# Engineering an antibody Fv against Hsp15

The target is the heat shock protein Hsp15 from Alphaproteobacteria.

Target sequence: MSAPNPQGETIRLDKWLWFTRFFKSRSIAGQVCKAGKVRVSGTKVTKPSHALRVGDVLTFPAGNQLHVVRVLALGERRGPATEARTLFEQVEEPQRLAPPPDAKPPGARRPKGAGRPTKRERRQMDQLKDS

Starting Fv, numbered sequentially along each chain: VH: EVKLEESGGGLVQPGGSMKLSCVASGFTLGNYGMNWVRQSPEKGLEWVAEIDSEIYNFGTHYAESVKGRFTISRDDSKSSVYLQMNNLRPEDTGIYYCTRDPVSDKHYWGQGTLVTVSA VL: DIVLTQSPASLAVSLGQRATISCRASESLDRNGLKLLNWFQQKPGQPPKLLIYSMYFRKSGVPARFSGSGSGTDFSLNIHPMEEDDIAMYFCQQLKSDPRTFGGGTKLEIK

Modelled complex:
């Protein structure tokens, strides 16, 4: 049994990315959208006003990680983290993006047993950077 | 394969201290919220503490019954979450479970470690 | 704190019949179109296992005979048809506000 989505309600993509706290401001979320960094259900989206629906799957960079999430709810406000995290679920484990070429080596590494980024994860990151 | 292995439980006297460990494998620790949940015959299941994922700056949260006595922490180099328990009371007796992500298809539990607080 | 009251405390159901377990919350669990209630199963000697999250979503690998229903403050877990493998304790949990709280549990047995 699926979550209800009465009457196909939608929210702006930039607003949702702000509500979930993936970005600290709506303006930053909009910039990421305009840069062609966001995919919705496999399709690159550039308009921050793109109509997002419950069940959509988003792929986007945030916090030096590539996120793949499913929209569980549209939200009504930018609430605290405990509310924000209920608006989505992770489809895939977030992947660390490659550091810039001039970045110094990281002082801390991923915990042992965490694994390294896969070829698939790296290919997805490269696609987003090129778009 | 995701695996969560708790350790560090045992018998301790009231007022004592104990540190529980949860070793995680099959995933990157900081990508998920991690929790301690305990279970006793008298109180059933009780959420104890949480450390949020990296996107929420690893924020920590505690049940009121343990605030000021328990501290959740993490060590990425050991892929481990810890629960430092101080000033233990008989009411803290129970099986302590390490859990990943409170809401999603990705939610997992360890097997638990028994903590007994008794004279 | 949001109090969850499960009923009954114990339930015996014949094989093949419907088991219905109730969970009542001290306040509405609705937020943003979600009903923020989970259901867990715990078999003897095992940790709890998530069955249903946010009232509607069945965790991968959970049989279709498990379903959730309800709204506001009143929720139910339905198991139909009842099988021997379903003998367990069942707990509801709310995720609307901290502290996250659980119901007291319902023991499900074969009649």
């Amino acid at each position: 049994m699926s979550a209800p989505n009465p009457q196909g309600e939608t929210i702006r993509l930039d607003k949702w990315l702000w509500f979930t706290r993936f970005f600290k401001s709506r303006s930053i979320a909009g910039q990421v959208c305009k840069a062609g960094k966001v995919r919705v259900s496999g399709t690159k989206v550039t308009k921050p006003s793109h109509a997002l629906r419950v069940g959509d799957v988003l792929t986007f960079p945030a916090g030096n990680q590539l996120h793949v999430v499913r929209v569980l709810a549209l939200g009504e406000r930018r609430g605290p983290a405990t509310e924000a995290r209920t608006l989505f679920e992770q489809v895939e484990e977030p992947q660390r993006l490659a550091p810039p070429p001039d970045a110094k080596p990281p002082g801390a590494r991923r915990p042992k047993g965490a694994g390294r980024p896969t070829k698939r994860e790296r290919r997805q990151m490269d696609q987003l950077k090129d778009s | 394969e995701v695996k969560l292995e708790e350790s560090g439980g045992g018998l301790v006297q009231p007022g004592g201290s104990m540190k529980l460990s949860c070793v995680a494998s099959g995933f990157t620790l900081g990508n998920y919220g991690m929790n301690w949940v305990r279970q006793s015959p008298e109180k059933g299941l009780e959420w104890v503490a949480e450390i949020d994922s990296e996107i929420y700056n690893f924020g920590t949260h505690y049940a009121e019954s343990v605030k000021g006595r328990f501290t959740i922490s993490r060590d990425d180099s050991k892929s481990s979450v810890y629960l430092q328990m101080n000033n233990l009371r008989p009411e803290d007796t129970g099986i302590y479970y390490c859990t990943r992500d409170p809401v999603s298809d990705k939610h997992y539990w360890g097997q638990g470690t028994l903590v007994t607080v008794s004279a | 704190d949001i109090v969850l009251t499960q009923s009954p405390a114990s339930l015996a159901v014949s094989l093949g019949q419907r088991a219905t377990i109730s969970c009542r919350a001290s306040e509405s669990l609705d937020r943003n179109g979600l009903k923020l209630l989970n259901w867990f199963q715990q078999k003897p000697g095992q940790p709890p296992k998530l069955l249903i999250y946010s009232m509607y979503f069945r965790k991968s690998g959970v049989p279709a005979r498990f379903s959730g229903s309800g709204s506001g403050t009143d929720f139910s877990l339905n198991i139909h048809p009842m099988e021997e493998d379903d003998i367990a304790m069942y707990f509801c949990q709310q995720l609307k506000s901290d502290p996250r709280t659980f119901g007291g549990g319902t023991k499900l047995e074969i009649k």

Every structure and binding outcome here comes from computation, not from experiment.

Design 1. As far as binding the target goes, VH Y32→R / VH D105→G / VL L36→R is predicted to be strongly detrimental. In the starting Fv, VH Y32 rests against target Q90 and E93, VL L36 against target T86, and VH D105 only grazes target E89. The variant cannot be placed reliably on the target, so its contacts are unknown. Replacing two uncharged packing residues with arginine may be the cause, but the swaps cannot be separated. The starting Fv remains the template, the best design so far.

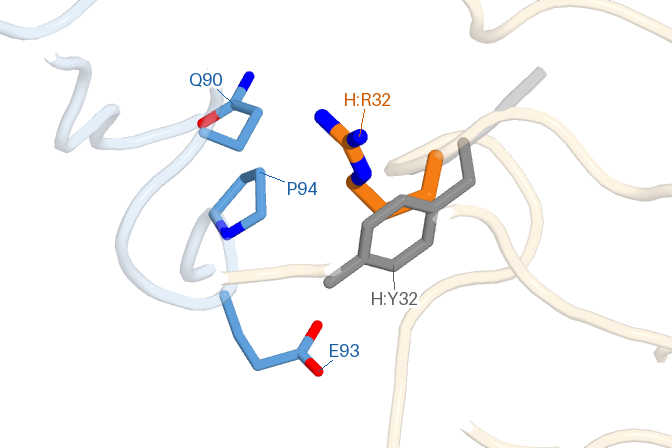
VH Y32→R near target Q90, E93 and P94, with the old side chain gray, the new one orange and target residues blue. Throughout, dashed lines are the polar contacts of just the one model drawn; the text follows the consensus of the predictions, so the two can differ.

Design 2. The swaps VL M55→A / VL F57→Y make no real difference to predicted complex formation. VL position 55 has no lasting target contact with either side chain. VL F57 lies against target A3 and L72, whereas the tyrosine only brushes target M1, S2 and A3. Elsewhere, VL Y56 loses target P4, while VH V103, VH S104 and VL D98 pick up target T86, E89 and T82, respectively. These changes may offset one another, and the template is kept.

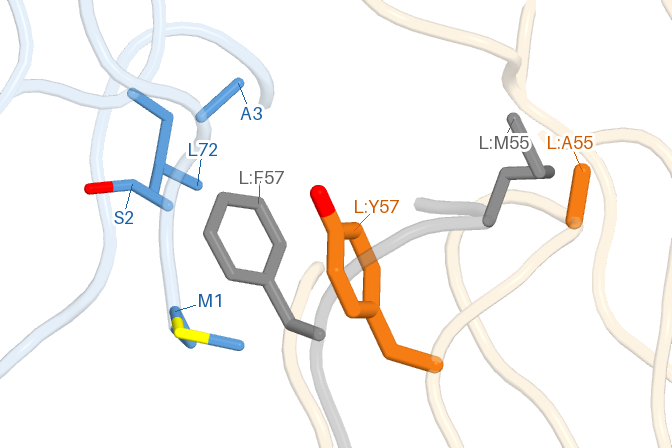
VL F57→Y and VL M55→A, with target M1, S2, A3 and L72.

Design 3. For binding to the target, VH G26→L / VH I55→V / VL N32→D is predicted to be very harmful. VL N32 sits against target G75 and L87. Aspartate keeps G75 but loses L87 and puts a negative charge near target E76, a plausible source of repulsion. VH V55 retains target F22 and adds H67, while VH L26 loses the glycine's faint contact with target E93. The Fv also moves, costing hydrogen bonds from VH T28 to target E93 and from VH N31 to target Q90. The template is unchanged.

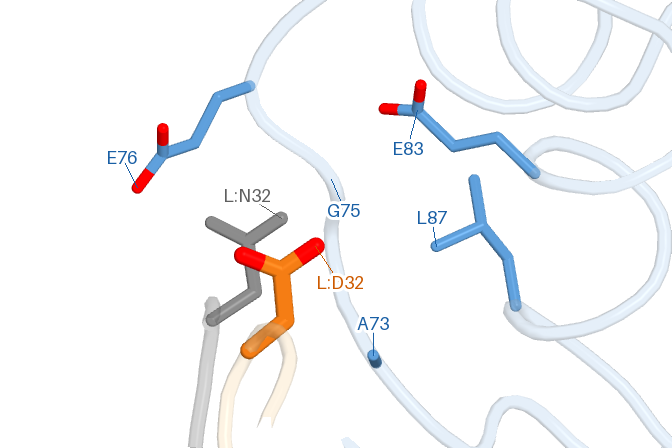
VL N32→D among target A73, G75, E76, E83 and L87.

Design 4. Per the model, VH L29→V / VL F57→Y probably enhances recognition of the target. The contacts do not explain why. VH position 29 makes no persistent contact before or after, VL Y57 trades the phenylalanine's packing against target A3 and L72 for a light touch on L72, and VL Y56 loses target P4. Since the same tyrosine gave no net gain in design 2, its partner swap seems to matter, perhaps through the shape of CDR-H1. Both swaps enter the template.

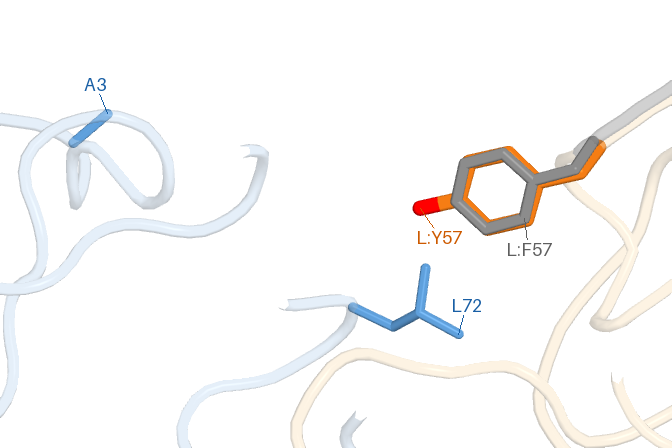
VL F57→Y beside target A3 and L72.

Design 5. As far as binding the target goes, VH T28→D / VH Y32→N / VH I55→V is predicted to be detrimental. VH D28 exchanges a backbone hydrogen bond to target E93 for a salt bridge with target R96. VH N32 hydrogen-bonds to target Q90 but lacks the ring that covered Q90 and E93, and VH V55 still meets target F22. In the shifted complex, VH R100 pairs with target E93 while VH N31 lets go of it. The new polar contacts apparently fail to repay the loss of the CDR-H1 grip on E93, and the swaps are dropped.

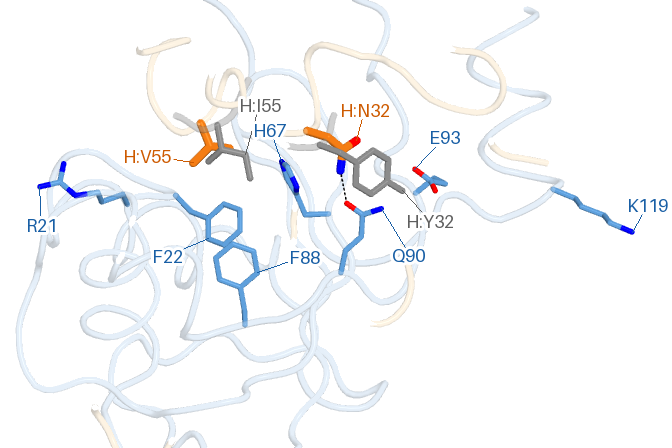
VH I55→V and VH Y32→N, with target residues including F22, H67, Q90 and E93.

Design 6. The swaps VH F27→I / VL D98→E bring a predicted loss in complex formation. VL position 98 touches target T82 with either acid, and VH position 27 loses only a marginal contact with target E93. The larger changes are indirect: VH N31 gives up its hydrogen bonds to target E93 and the P94 backbone, despite gains such as a salt bridge from VH R100 to E93. The phenylalanine may support the loop that positions VH N31. The template stands.

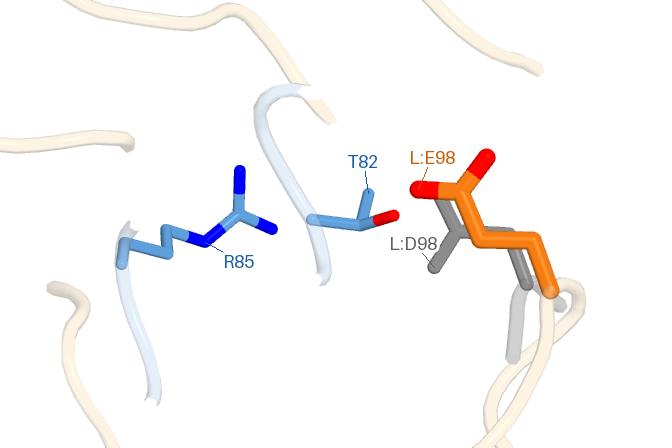
VL D98→E next to target T82 and R85.

Design 7. For binding to the target, VH G26→K / VH E50→K is predicted to be severely detrimental. VH position 26 just skims target E93 with either residue. VH E50, in CDR-H2, forms a salt bridge with target R85, and lysine replaces that attraction with a meeting of positive charges. This reversal is the likeliest cause, although it is not tested alone. Neither swap is kept.

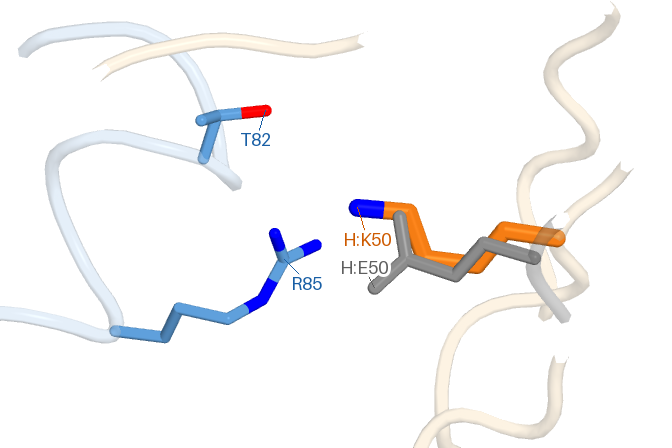
VH E50→K near target T82 and R85.

Design 8. Per the model, VH T28→S / VH I55→L / VH P102→G probably improves recognition of the target. VH S28 keeps the backbone hydrogen bond to target E93 and adds one through its side chain. VH L55 still leans on target F22, and VH position 102 stays out of regular contact. The Fv settles differently: VH Y56 hydrogen-bonds to the target R85 backbone, and VH V103 and S104 reach target T86 and E89. Glycine may free CDR-H3 to approach, but the credit belongs to the set, which joins the template.

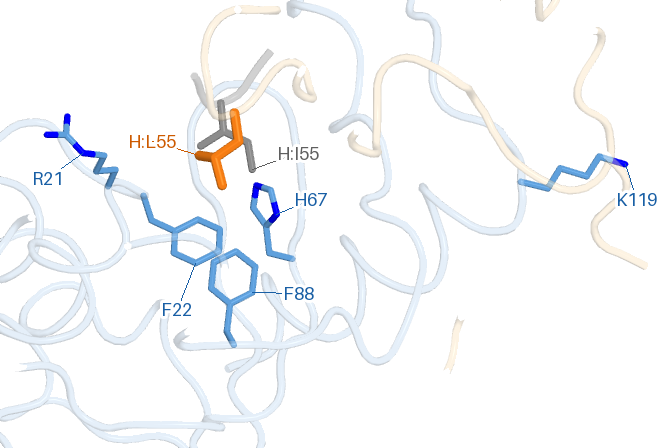
VH I55→L among target R21, F22, H67, F88 and K119.

Design 9. As far as binding the target goes, VH F27→I / VH Y56→L / VL L34→F is predicted to be highly detrimental. No dependable complex emerges. In the template, VH Y56 nestles against target R21, A81, A84 and R85 and hydrogen-bonds to the backbone of T20 and R85. Leucine offers neither the flat ring nor the hydroxyl. Phenylalanine may also crowd the place where VL L34 meets target A73 and T86, and VH F27→I already featured in the setback of design 6. The template is retained.

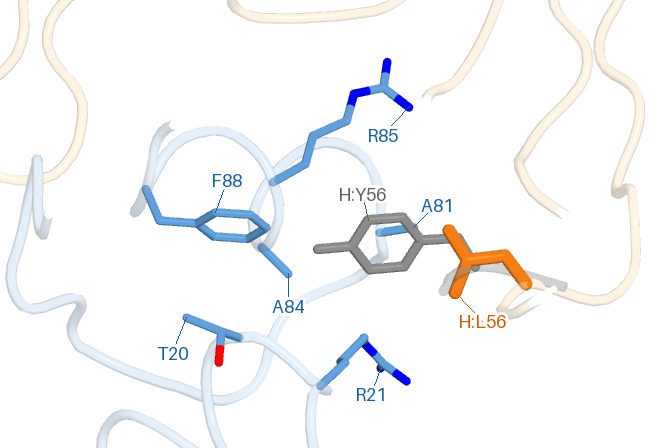
VH Y56→L, with the variant laid onto the template's pose, amid target T20, R21, A81, A84, R85 and F88.

Design 10. The swaps VH L55→V / VH V103→L / VH K106→V lead to a predicted loss in complex formation. VH V55 maintains contact with target F22, but the longer VH L103 moves from target T86 to E89. VH K106 hydrogen-bonds to the target Q90 backbone, which a valine side chain cannot do. The hydrogen bonds from the VH S28 side chain to target E93 and from VH Y56 to target R85 also disappear. Losing these polar anchors plausibly weakens the fit, and the swaps are discarded.

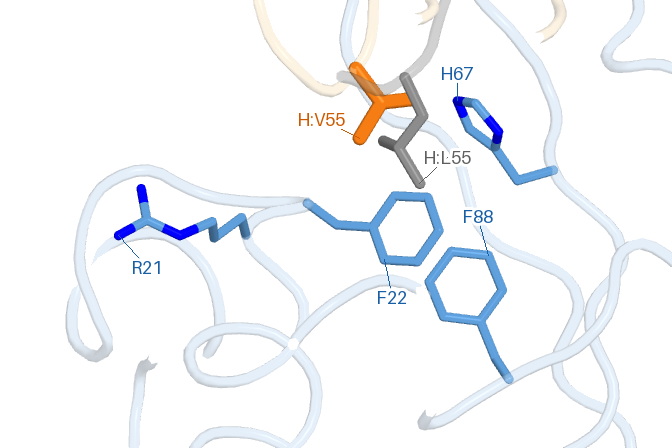
VH L55→V with target R21, F22, H67 and F88.

Design 11. For binding to the target, VH E54→R / VH K106→I / VL R100→W is predicted to be detrimental. VH R54 forfeits the glutamate's salt bridge with target R96 and merely grazes target Q65. VH I106 touches target Q90 without the lysine's hydrogen bond. VL W100 replaces a like-charge approach to target R85 with packing, and VH D101 gains a salt bridge to R85. Those benefits seem outweighed by the lost polar contacts, including hydrogen bonds from VH S28 and N31. The template stays.

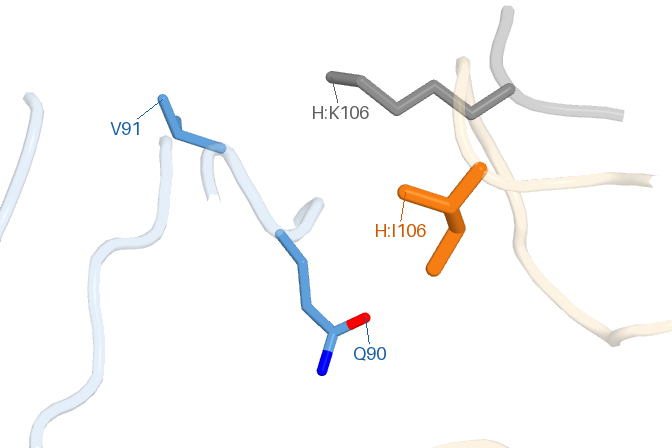
VH K106→I beside target Q90 and V91.

Design 12. Per the model, VH N31→E / VL Y56→W / VL R100→Y probably impairs recognition of the target severely. VH N31 hydrogen-bonds to target Q65, E93 and the P94 backbone. Glutamate keeps only packing against P94 and brings its charge close to E93, and VH S28 loses its bonds to E93 too. VL W56 spreads from target P4 to M1 and A3, and VL Y100 hydrogen-bonds to target R85. Both look favorable, making the acid at VH position 31 the main suspect. The template is unchanged.

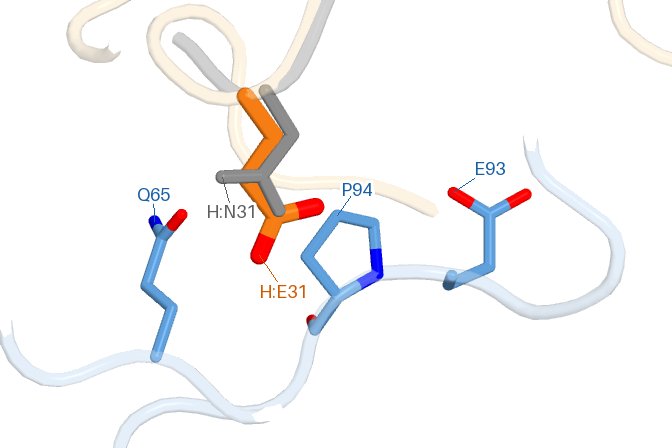
VH N31→E near target Q65, E93 and P94.

Design 13. As far as binding the target goes, VH G33→L / VL D30→N is predicted to be beneficial. Where glycine made no stable contact, VH L33 lies against target R85, whose long side chain offers a nonpolar surface as well as a charge. VH L55 also reaches target F88, although VH N31 loses its bond to the target P94 backbone. VL position 30 remains out of steady contact. The added packing is a likely explanation, but removing the VL charge may contribute. Both swaps are carried forward.

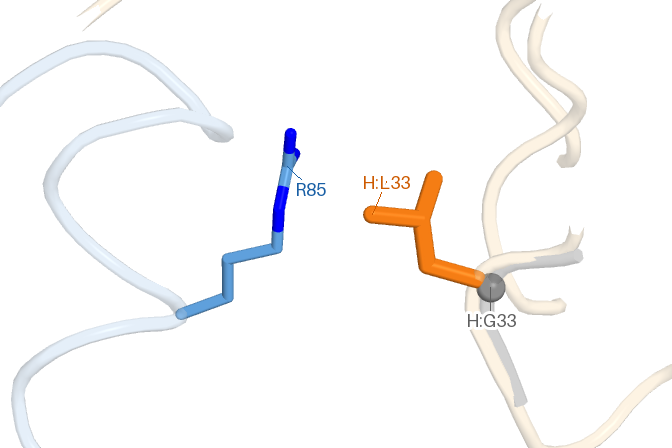
VH G33→L beside target R85.

Design 14. The swaps VH L33→P / VL N32→S / VL R100→L produce a large predicted loss in complex formation. VH P33 still touches target R85, though proline may distort CDR-H1. The smaller VL S32 only skims target A73, G75 and E76, where asparagine fitted against G75 and L87. VL L100 removes a positive charge near target R85 but makes little contact, and VL D98 loses its salt bridge to R85. A generally looser fit may be responsible, and the swaps are set aside.

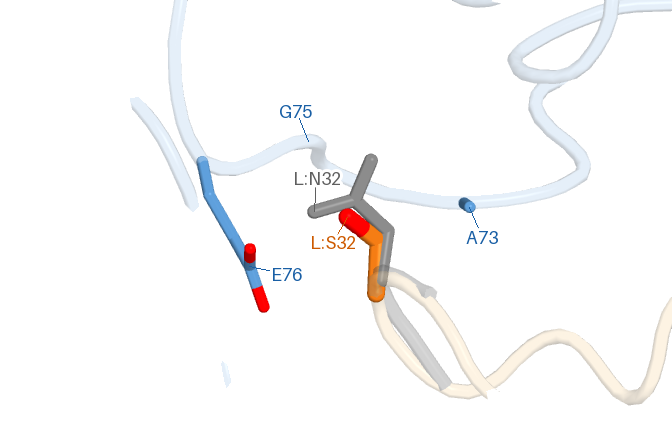
VL N32→S with target A73, G75 and E76, the template laid onto the new pose.

Design 13 is the best overall, with a confidently modelled interface and far better predicted binding than the starting Fv. It carries VH T28→S / L29→V / G33→L / I55→L / P102→G and VL D30→N / F57→Y.

Final sequence: VH: EVKLEESGGGLVQPGGSMKLSCVASGFSVGNYLMNWVRQSPEKGLEWVAEIDSELYNFGTHYAESVKGRFTISRDDSKSSVYLQMNNLRPEDTGIYYCTRDGVSDKHYWGQGTLVTVSA VL: DIVLTQSPASLAVSLGQRATISCRASESLNRNGLKLLNWFQQKPGQPPKLLIYSMYYRKSGVPARFSGSGSGTDFSLNIHPMEEDDIAMYFCQQLKSDPRTFGGGTKLEIK

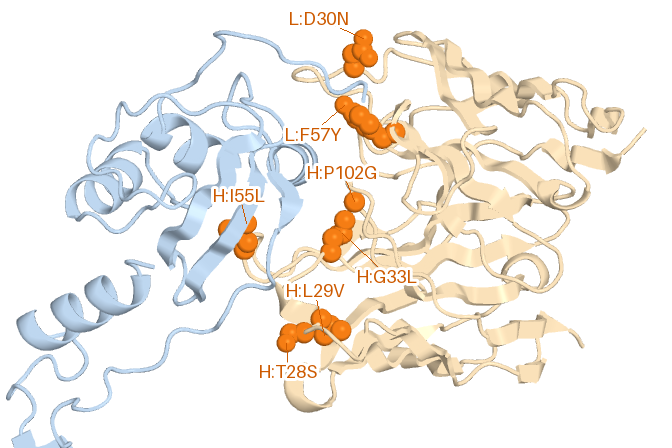
The final complex, with the target pale blue, the Fv pale orange and side chains that differ from the start as orange spheres.

Because the swaps come in groups, preferences at single positions are inferences. The predictions favor a binder that surrounds target R85 with acids at VH E50, VH D52 and VL D98, leucine at VH 33 and tyrosine at VH 56. Around target E93, they favor neutral hydrogen-bonding residues at VH S28 and N31, backed by the ring of VH Y32. Target R96 suits an acid at VH 54, and target F22 and F88 suit leucine at VH 55. Near target T86 and L87, the favored residues are VH V103, VL L34, VL L36 and the neutral amide of VL N32.

The predictions argue against a positive charge at VH 50 or 54, an acid at VH 31 or VL 32, and removal of the rings at VH 27, 32 or 56. Every design replacing VH K106 or placing valine at VH 55 also fares worse. VL R100 looks ill suited to its place near target R85, yet no combination that replaces it improves predicted binding. Overall, the predictions favor adding contacts while preserving the networks around target R85 and E93.